Interviewer: The target is the UPF0178 protein JCM19038_856 from Bacilli: MVKEDVNERERKRAMKIIIDADACPVQDVVIEESAKRGKDVILVKSYAHYSNVEQEAEVIYVDPGNDSADYKIVQLAVPGDIIITQDYGLAALALEKNCKVLHHTGFFYSKDRIDAMLFERHQSAKRRRSKQRVRGPKPFTNEQKEHFKEQFIKELEA

The starting design is a 66-residue minibinder: SREKRIIEILDMIEFLLKFIAIYKKDSNAYKEEGLEDTPKGMEVQRRIRKYEEEVRKNLRKLKALQ

Predicted starting complex, target first:
């Protein structure tokens, strides 16, 4: 039997946000909005992406020769945490740990969303093999960033 | 304690094997269509090798505790 509302202030303090930071274009939004709401943020990144911008977030660096960021995130994650990642394998495992997992484009992962993402990656590889010219990196737009912000705030305030 | 460390290592191996299973399913889909040599197909293979190495490291840690 679990009494989830006995110590609401302690439960509110227990949740944290963990960012897979090596390729996260929204870490500034996550840090800012989390700080406004008293939530702890952990950035997990490799030394290849070193930055001296130290805001209201703990930074954990992983060595390229020892551990990967996703391995460290799995060690840190507990039920109720919010994980920010674009890695479908990490997302799948975080979901199994009862975490909420959000992609930087503002969608929440689920098993069905992961299947759809893998299918789309396959279709993209087929198009490139057939010389359909869809090359070029897709820029991450301000509209996508605002959508992420809206979805993230909604989860923080839930 | 030694018992707690063993449990932690076993838990990590279990998660790594789940990573491997996810990526092998994806890699097999690429292979079935002859797409394994594309950048995305090769990335999936690289991830599998990385996690297989991590499993071997954890198995050595486990054996050292016996």
């Amino acid at each position: 039997m679990v009494k989830e509302d006995v110590n609401e202030r302690e439960r509110k303090r227990a949740m944290k946000i963990i960012i897979d930071a090596d390729a996260c274009p929204v870490q500034d939004v996550v840090i800012e909005e989390s700080a406004k709401r008293g939530k702890d943020v952990i950035l997990v990144k490799s030394y290849a992406h070193y930055s001296n911008v130290e805001q209201e977030a703990e930074v954990i660096y992983v060595d390229p020769g020892n551990d990967s960021a996703d391995y460290k995130i799995v060690q840190l994650a507990v039920p109720g945490d919010i994980i920010i990642t674009q890695d479908y394998g990490l997302a799948a495992l975080a979901l199994e740990k009862n975490c909420k997992v959000l992609h930087h484009t503002g969608f929440f992962y689920s098993k069905d969303r992961i299947d759809a993402m893998l299918f789309e990656r396959h279709q993209s590889a087929k198009r490139r093999r057939s010389k359909q010219r869809v090359r070029g990196p897709k820029p991450f737009t301000n509209e996508q960033k605002e959508h992420f912000k809206e979805q993230f705030i909604k989860e923080l305030e839930a | 304690s030694r018992e707690k460390r063993i449990i932690e290592i076993l838990d990590m191996i279990e998660f790594l094997l789940k990573f491997i299973a996810i990526y092998k399913k994806d890699s097999n889909a690429y292979k079935e269509e002859g797409l394994e040599d594309t950048p995305k197909g090769m990335e999936v293979q690289r991830r599998i090798r990385k996690y297989e190495e991590e499993v071997r490291k954890n198995l050595r840690k486990l054996k050292a505790l016996q």

Where do they meet?

Designer: The site is mostly helical. The binder's first helix lies along target Y71, V74, Y88, G89 and L93. Its loop reaches the target's basic K126 and R129, and its second helix passes the acidic D67, D70 and D87. All structures and binding effects here are computed, not measured.

Interviewer: Call the best design so far the reference. Binder M12 rests on target Y71. Does M12F strengthen binding?

Designer: Yes, predicted binding strengthens, and this becomes the reference. F12 touches both Y71 and D67 of the target, so the ring probably covers this surface better.

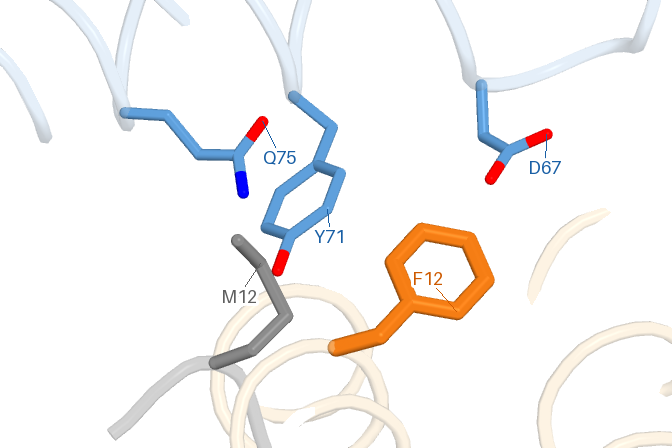
M12F beside target D67, Y71 and Q75, with the old side chain gray, the new one orange and target residues blue. Throughout, dashed lines are the polar contacts of just the one model drawn; the discussion ignores those that don't recur across predictions.

Interviewer: Binder K40 sits near target R121, and binder E54 touches target N66 near D67. Is binding lower or higher after K40E with E54N?

Designer: Higher in the model, and both edits carry forward. E40 touches target A125 and forms a salt bridge with R128, while N54 hydrogen-bonds to the backbone of target N66. Each plausibly relieves repulsion between like charges, but their shares cannot be separated.

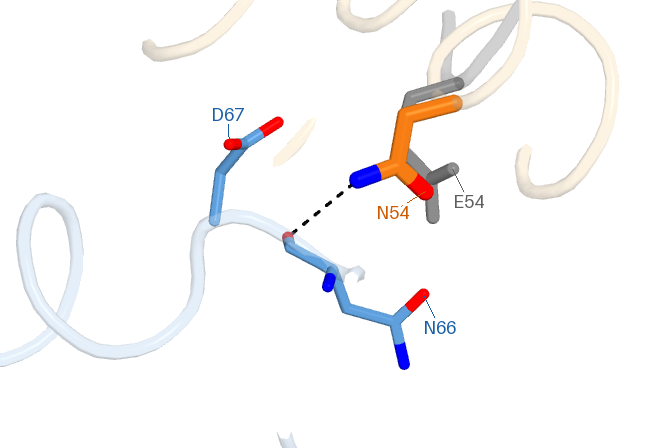
E54N beside target N66 and D67.

Interviewer: Binder F12 now touches target Y71, and binder I22 lies against target Y88, G89 and L93. Does F12L with I22N do anything to binding?

Designer: Yes, it greatly weakens predicted binding. L12 still meets Y71, but N22 only grazes target A92 and L93, and binder D26 loses its packing against target Y88 and L118. A polar amide may suit this greasy patch poorly, though either edit could be responsible.

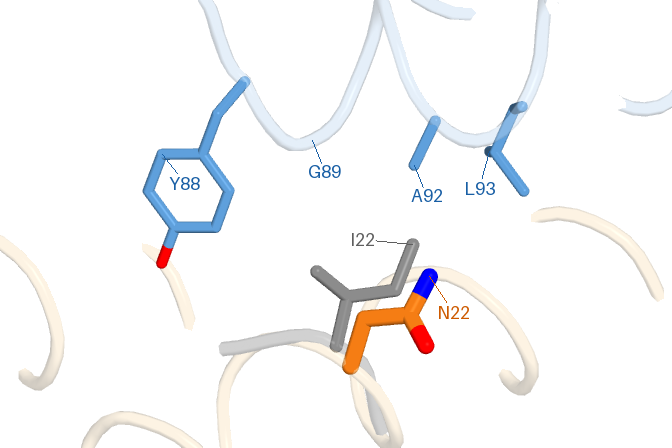
I22N beside target Y88, G89, A92 and L93.

Interviewer: Binder F15 nestles among target D70, Y71, V74 and L93. Is F15Y harmful or helpful?

Designer: Harmful, by prediction. Of those partners, Y15 keeps only Y71 and V74. The added hydroxyl may be hard to accommodate there.

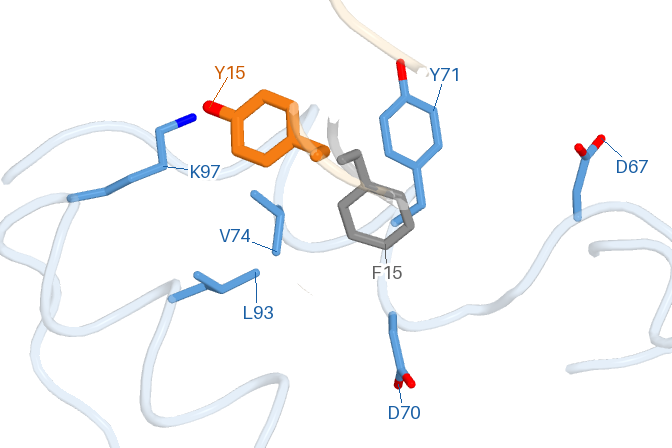
F15Y among target D67, D70, Y71, V74, L93 and K97.

Interviewer: Binder F19 covers target D70, G89, L90 and L93. Is a design with both F15Y and F19Y stronger than the reference?

Designer: No, it is predicted to be far weaker. The model cannot place the binder reliably, so there are no contacts to interpret. The second hydroxyl probably adds to the cost of burying polar groups.

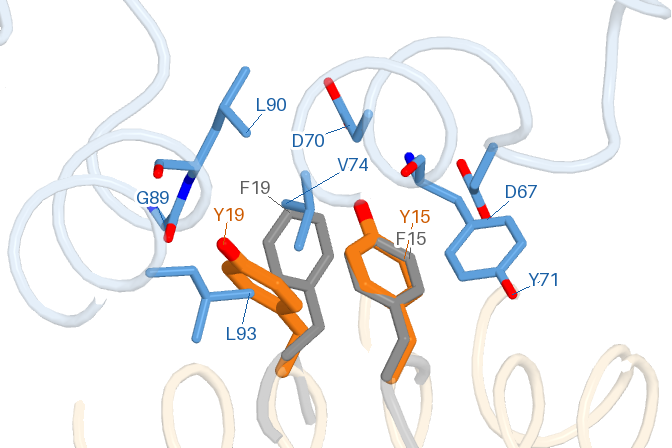
F15Y and F19Y laid onto the reference pose, with target D67, D70, Y71, V74, G89, L90 and L93.

Interviewer: Binder D26 hydrogen-bonds to target Y88 and H122 and leans on Y88 and L118. What happens with D26I?

Designer: Predicted binding gets much weaker. I26 retains only L118, and binder I22 and Y23 also lose target Y88. The hydrogen bonds, which isoleucine cannot make, seem to hold this stretch in place.

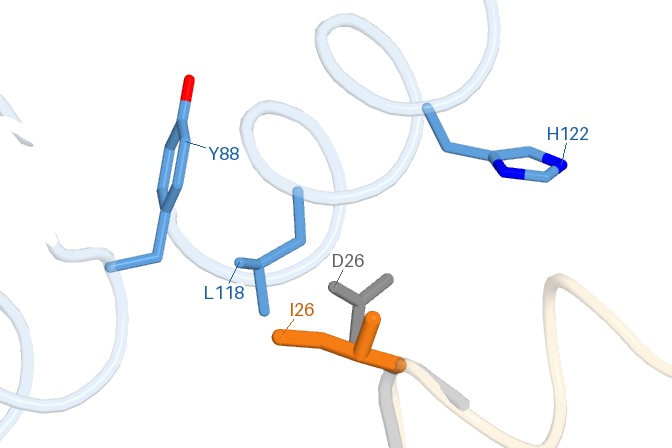
D26I beside target Y88, L118 and H122.

Interviewer: Does D26H, replacing the same aspartate, strengthen binding?

Designer: No, modelled binding gets weaker. Histidine keeps the packing and the hydrogen bond to target Y88, but loses the bond to H122. A small carboxylate apparently serves the pair better.

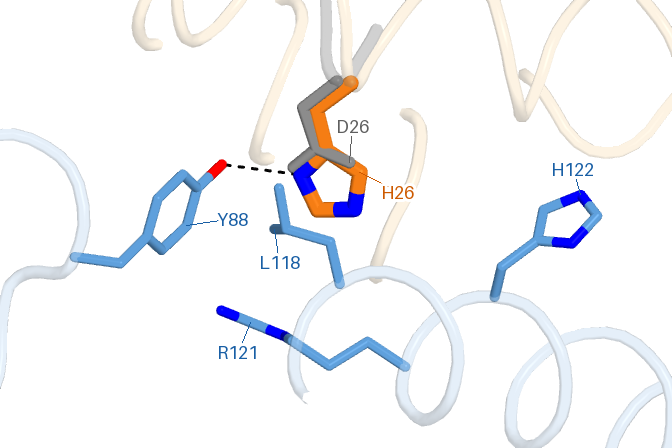
D26H beside target Y88, L118, R121 and H122.

Interviewer: Binder K50 forms a salt bridge with target D67. Is binding lower or higher after K50R?

Designer: Neither; the prediction is essentially the same, so the reference stays. R50 has no steady partner, and binder N54 loses its bond to target N66, suggesting that neither contact is essential.

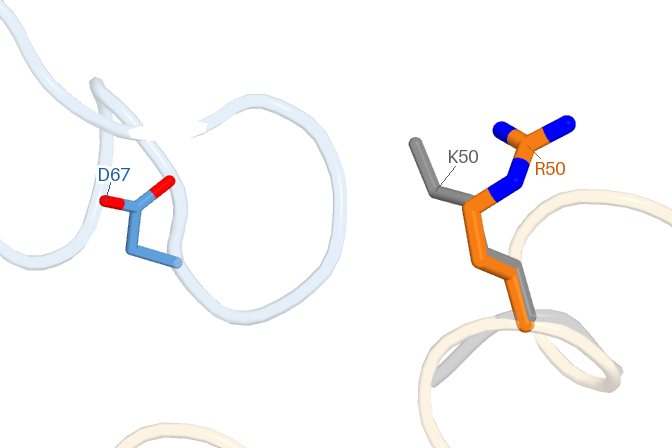
K50R beside target D67.

Interviewer: Binder F15 occupies the patch around target V74, and binder Y30 rests on target H122. Does F15R with Y30L affect binding at all?

Designer: Yes, it sharply weakens predicted binding. L30 still meets H122, but R15 merely brushes target Y71, V74, Q75, L93 and K97. Putting a charge on that nonpolar patch is the likely cost, though this design does not isolate it.

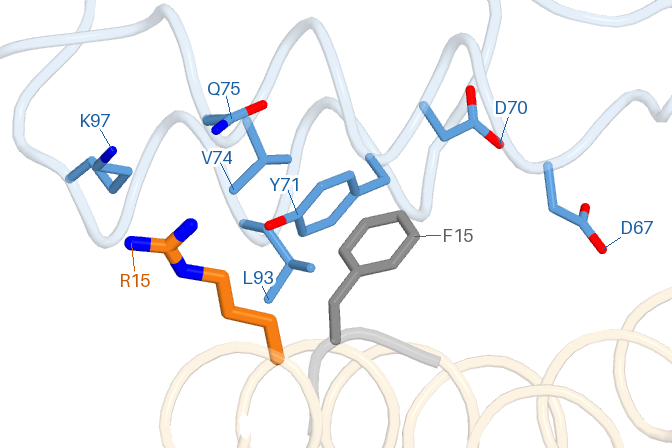
F15R among target D67, D70, Y71, V74, Q75, L93 and K97.

Interviewer: Back to binder F12, against target Y71. Is F12W harmful or helpful?

Designer: Very harmful in the model. W12 still touches Y71, but binder D11 and N54 lose their hydrogen bonds to target Y71 and N66, and binder I22 leaves target G89. The larger ring may shift the binder.

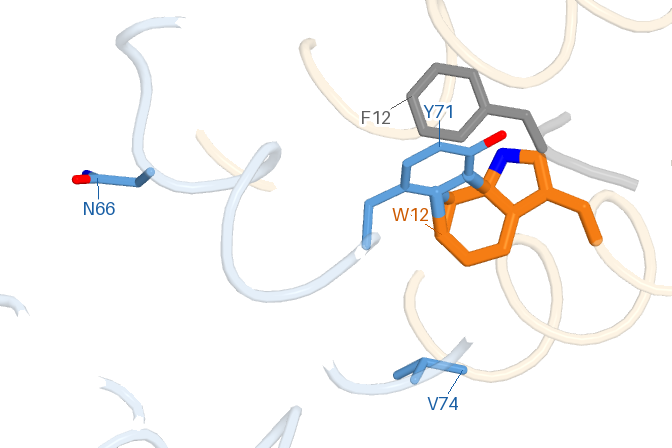
F12W beside target N66, Y71 and V74.

Interviewer: Binder F15 spans target D70, Y71, V74 and L93. Is the F15I design stronger than the reference?

Designer: No, it is predicted to be equivalent and is not kept. I15 holds Y71 and V74, while binder F19 gains target V74. Alongside tyrosine and arginine, this suggests that being nonpolar matters more here than having a ring.

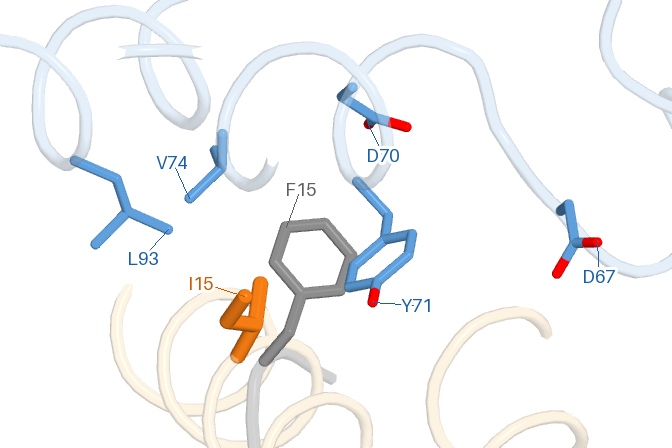
F15I among target D67, D70, Y71, V74 and L93.

Interviewer: In the binder's loop, T38 touches target A125. What happens with T38V?

Designer: Nothing really; computed binding is roughly unchanged. V38 only skims target A125 and R129, so the threonine, which stays, probably contributes little.

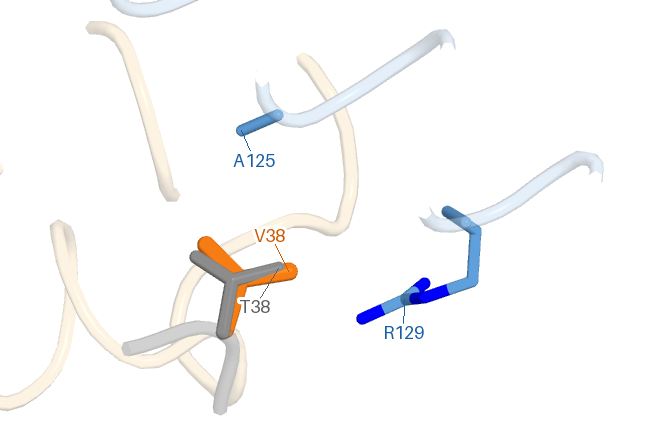
T38V beside target A125 and R129.

Interviewer: On the second helix, binder Y51 lies against target D67. Does Y51K strengthen binding?

Designer: Yes, by prediction, and this becomes the reference. K51 forms a salt bridge with D67, and binder F12 and N54 gain contacts with that aspartate too. Matching its charge seems to outweigh losses elsewhere, including the bridge from binder E33 to target K126.

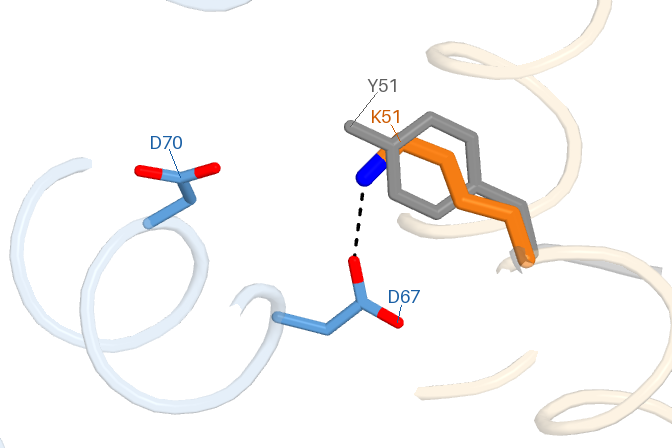
Y51K beside target D67 and D70.

Interviewer: Binder Y30 touches target H122, and binder D37 pairs with target R129. Is binding lower or higher after Y30L with D37E?

Designer: Neither, in the model, so the reference stands. L30 keeps H122, while E37 has no lasting contact. New salt bridges from binder D26 and E33 to target R121 and K126 may compensate. This also points toward F15R as the problem in the earlier pair.

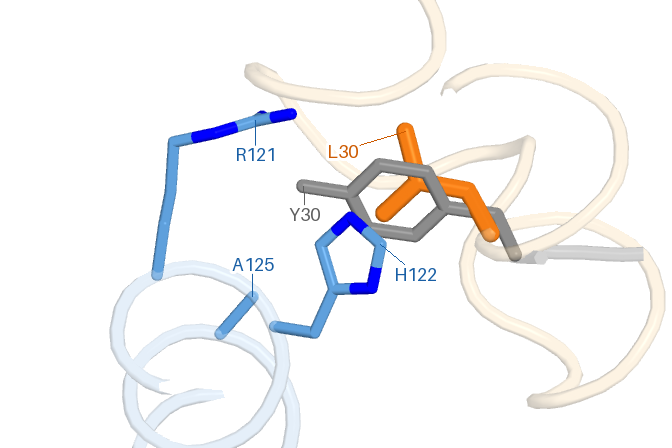
Y30L beside target R121, H122 and A125.

Interviewer: Binder D11 touches and hydrogen-bonds to target Y71. Does D11K do anything?

Designer: Not really; it is predicted to be neutral and is not kept. K11 hardly reaches Y71, while binder E33 regains target K126. The lost bond is presumably minor or offset.

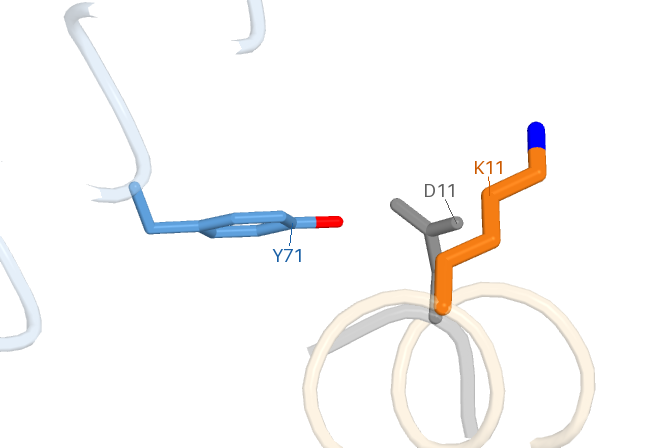
D11K beside target Y71.

Interviewer: Binder Y23 hydrogen-bonds to target D87 and rests against Y88. Is Y23L harmful or helpful?

Designer: Helpful, the model says, and it joins the reference. L23 keeps Y88, and binder R47 now forms a salt bridge with target D87. The smaller side chain may let arginine take the hydroxyl's place as a charged partner.

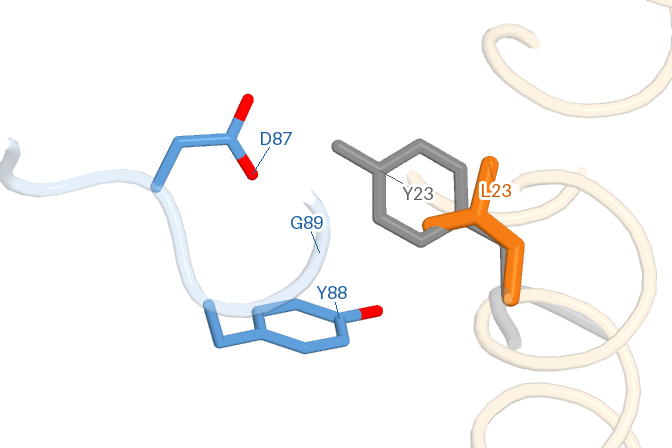
Y23L beside target D87, Y88 and G89.

Interviewer: Binder I22 contacts target Y88, A92 and L93, while binder E40 meets target A125 and R128. Is the design with I22V and E40D stronger than the reference?

Designer: No, predicted binding is equivalent, and neither edit is kept. V22 loses L93, and D40 loses A125 but still bridges to R128. Preserving the chemistry seems to matter more than length.

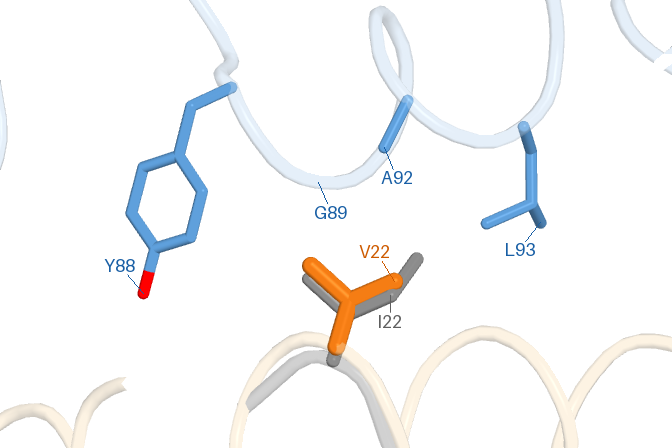
I22V beside target Y88, G89, A92 and L93.

Interviewer: Binder L35, in the loop, leans on target K126. What happens with L35F?

Designer: Expected binding is roughly unchanged, so leucine stays. F35 also reaches target R129, but extra contact with such flexible side chains may be worth little.

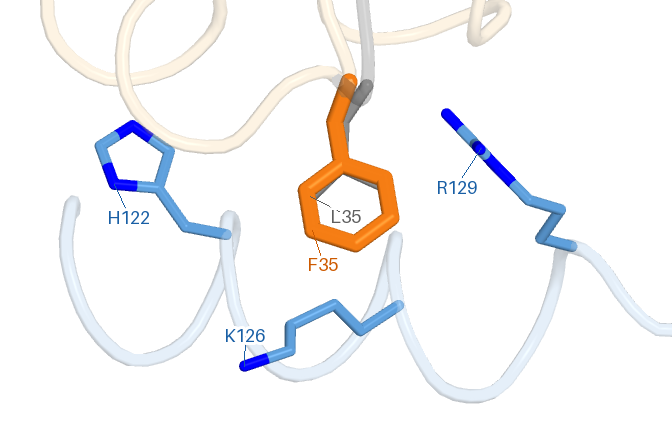
L35F beside target H122, K126 and R129.

Interviewer: Binder D26 still bonds to target Y88 and H122, and the backbone of binder G34 bonds to target R129. Does D26I with G34I strengthen binding?

Designer: No, predicted binding gets weaker. I34 keeps the backbone bond. I26 touches target Y88 and L118 without hydrogen bonds, and binder I22 and L23 lose Y88. That resembles D26I alone, making it the likelier cause.

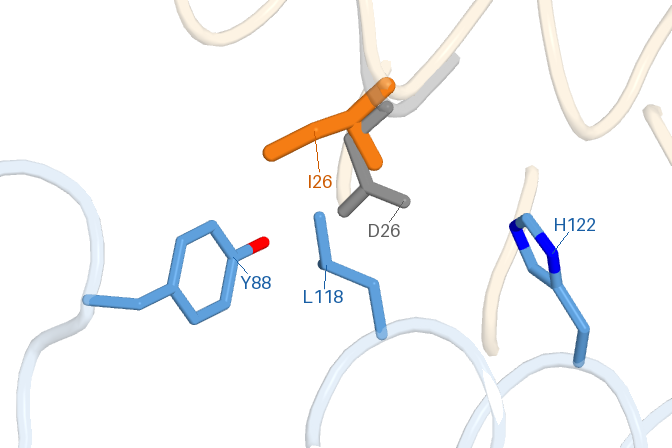
D26I in the paired design, beside target Y88, L118 and H122.

Interviewer: Which design is best overall?

Designer: The one carrying M12F, Y23L, K40E, Y51K and E54N. It has a confidently modelled interface and is predicted to bind far better than the start: SREKRIIEILDFIEFLLKFIAILKKDSNAYKEEGLEDTPEGMEVQRRIRKKEENVRKNLRKLKALQ

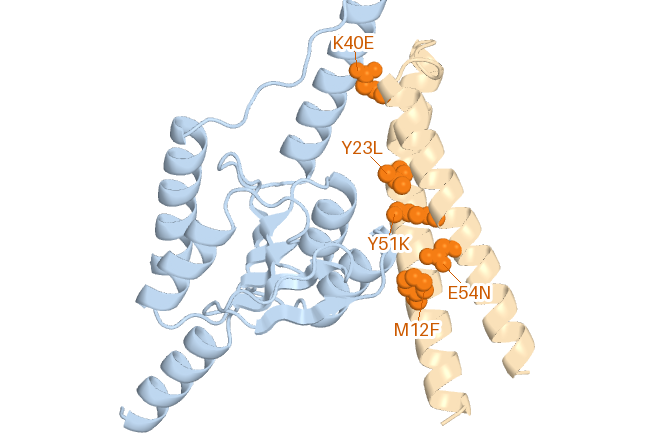
The final complex, with the target pale blue, the binder pale orange and side chains that differ from the start as orange spheres.

Interviewer: What does this target want from a binder?

Designer: The predictions favor a nonpolar face on the first helix, covering target Y71, V74, Y88 and L93. On the binder, that means phenylalanine at 12 and 19, phenylalanine or isoleucine at 15, isoleucine or valine at 22, and leucine at 23. Aspartate at 26 borders that face, bonding to target Y88 and H122.

Around this core they favor matched charges: binder K51 and a neutral N54 by target D67, binder R47 by target D87, and an acid at binder position 40 by target R128. The binder's loop appears more tolerant. The predictions argue against tryptophan at 12, tyrosine at 15, and isoleucine or histidine at 26. Less certainly, since those edits come in pairs, they also disfavor arginine at 15, tyrosine at 19 and asparagine at 22.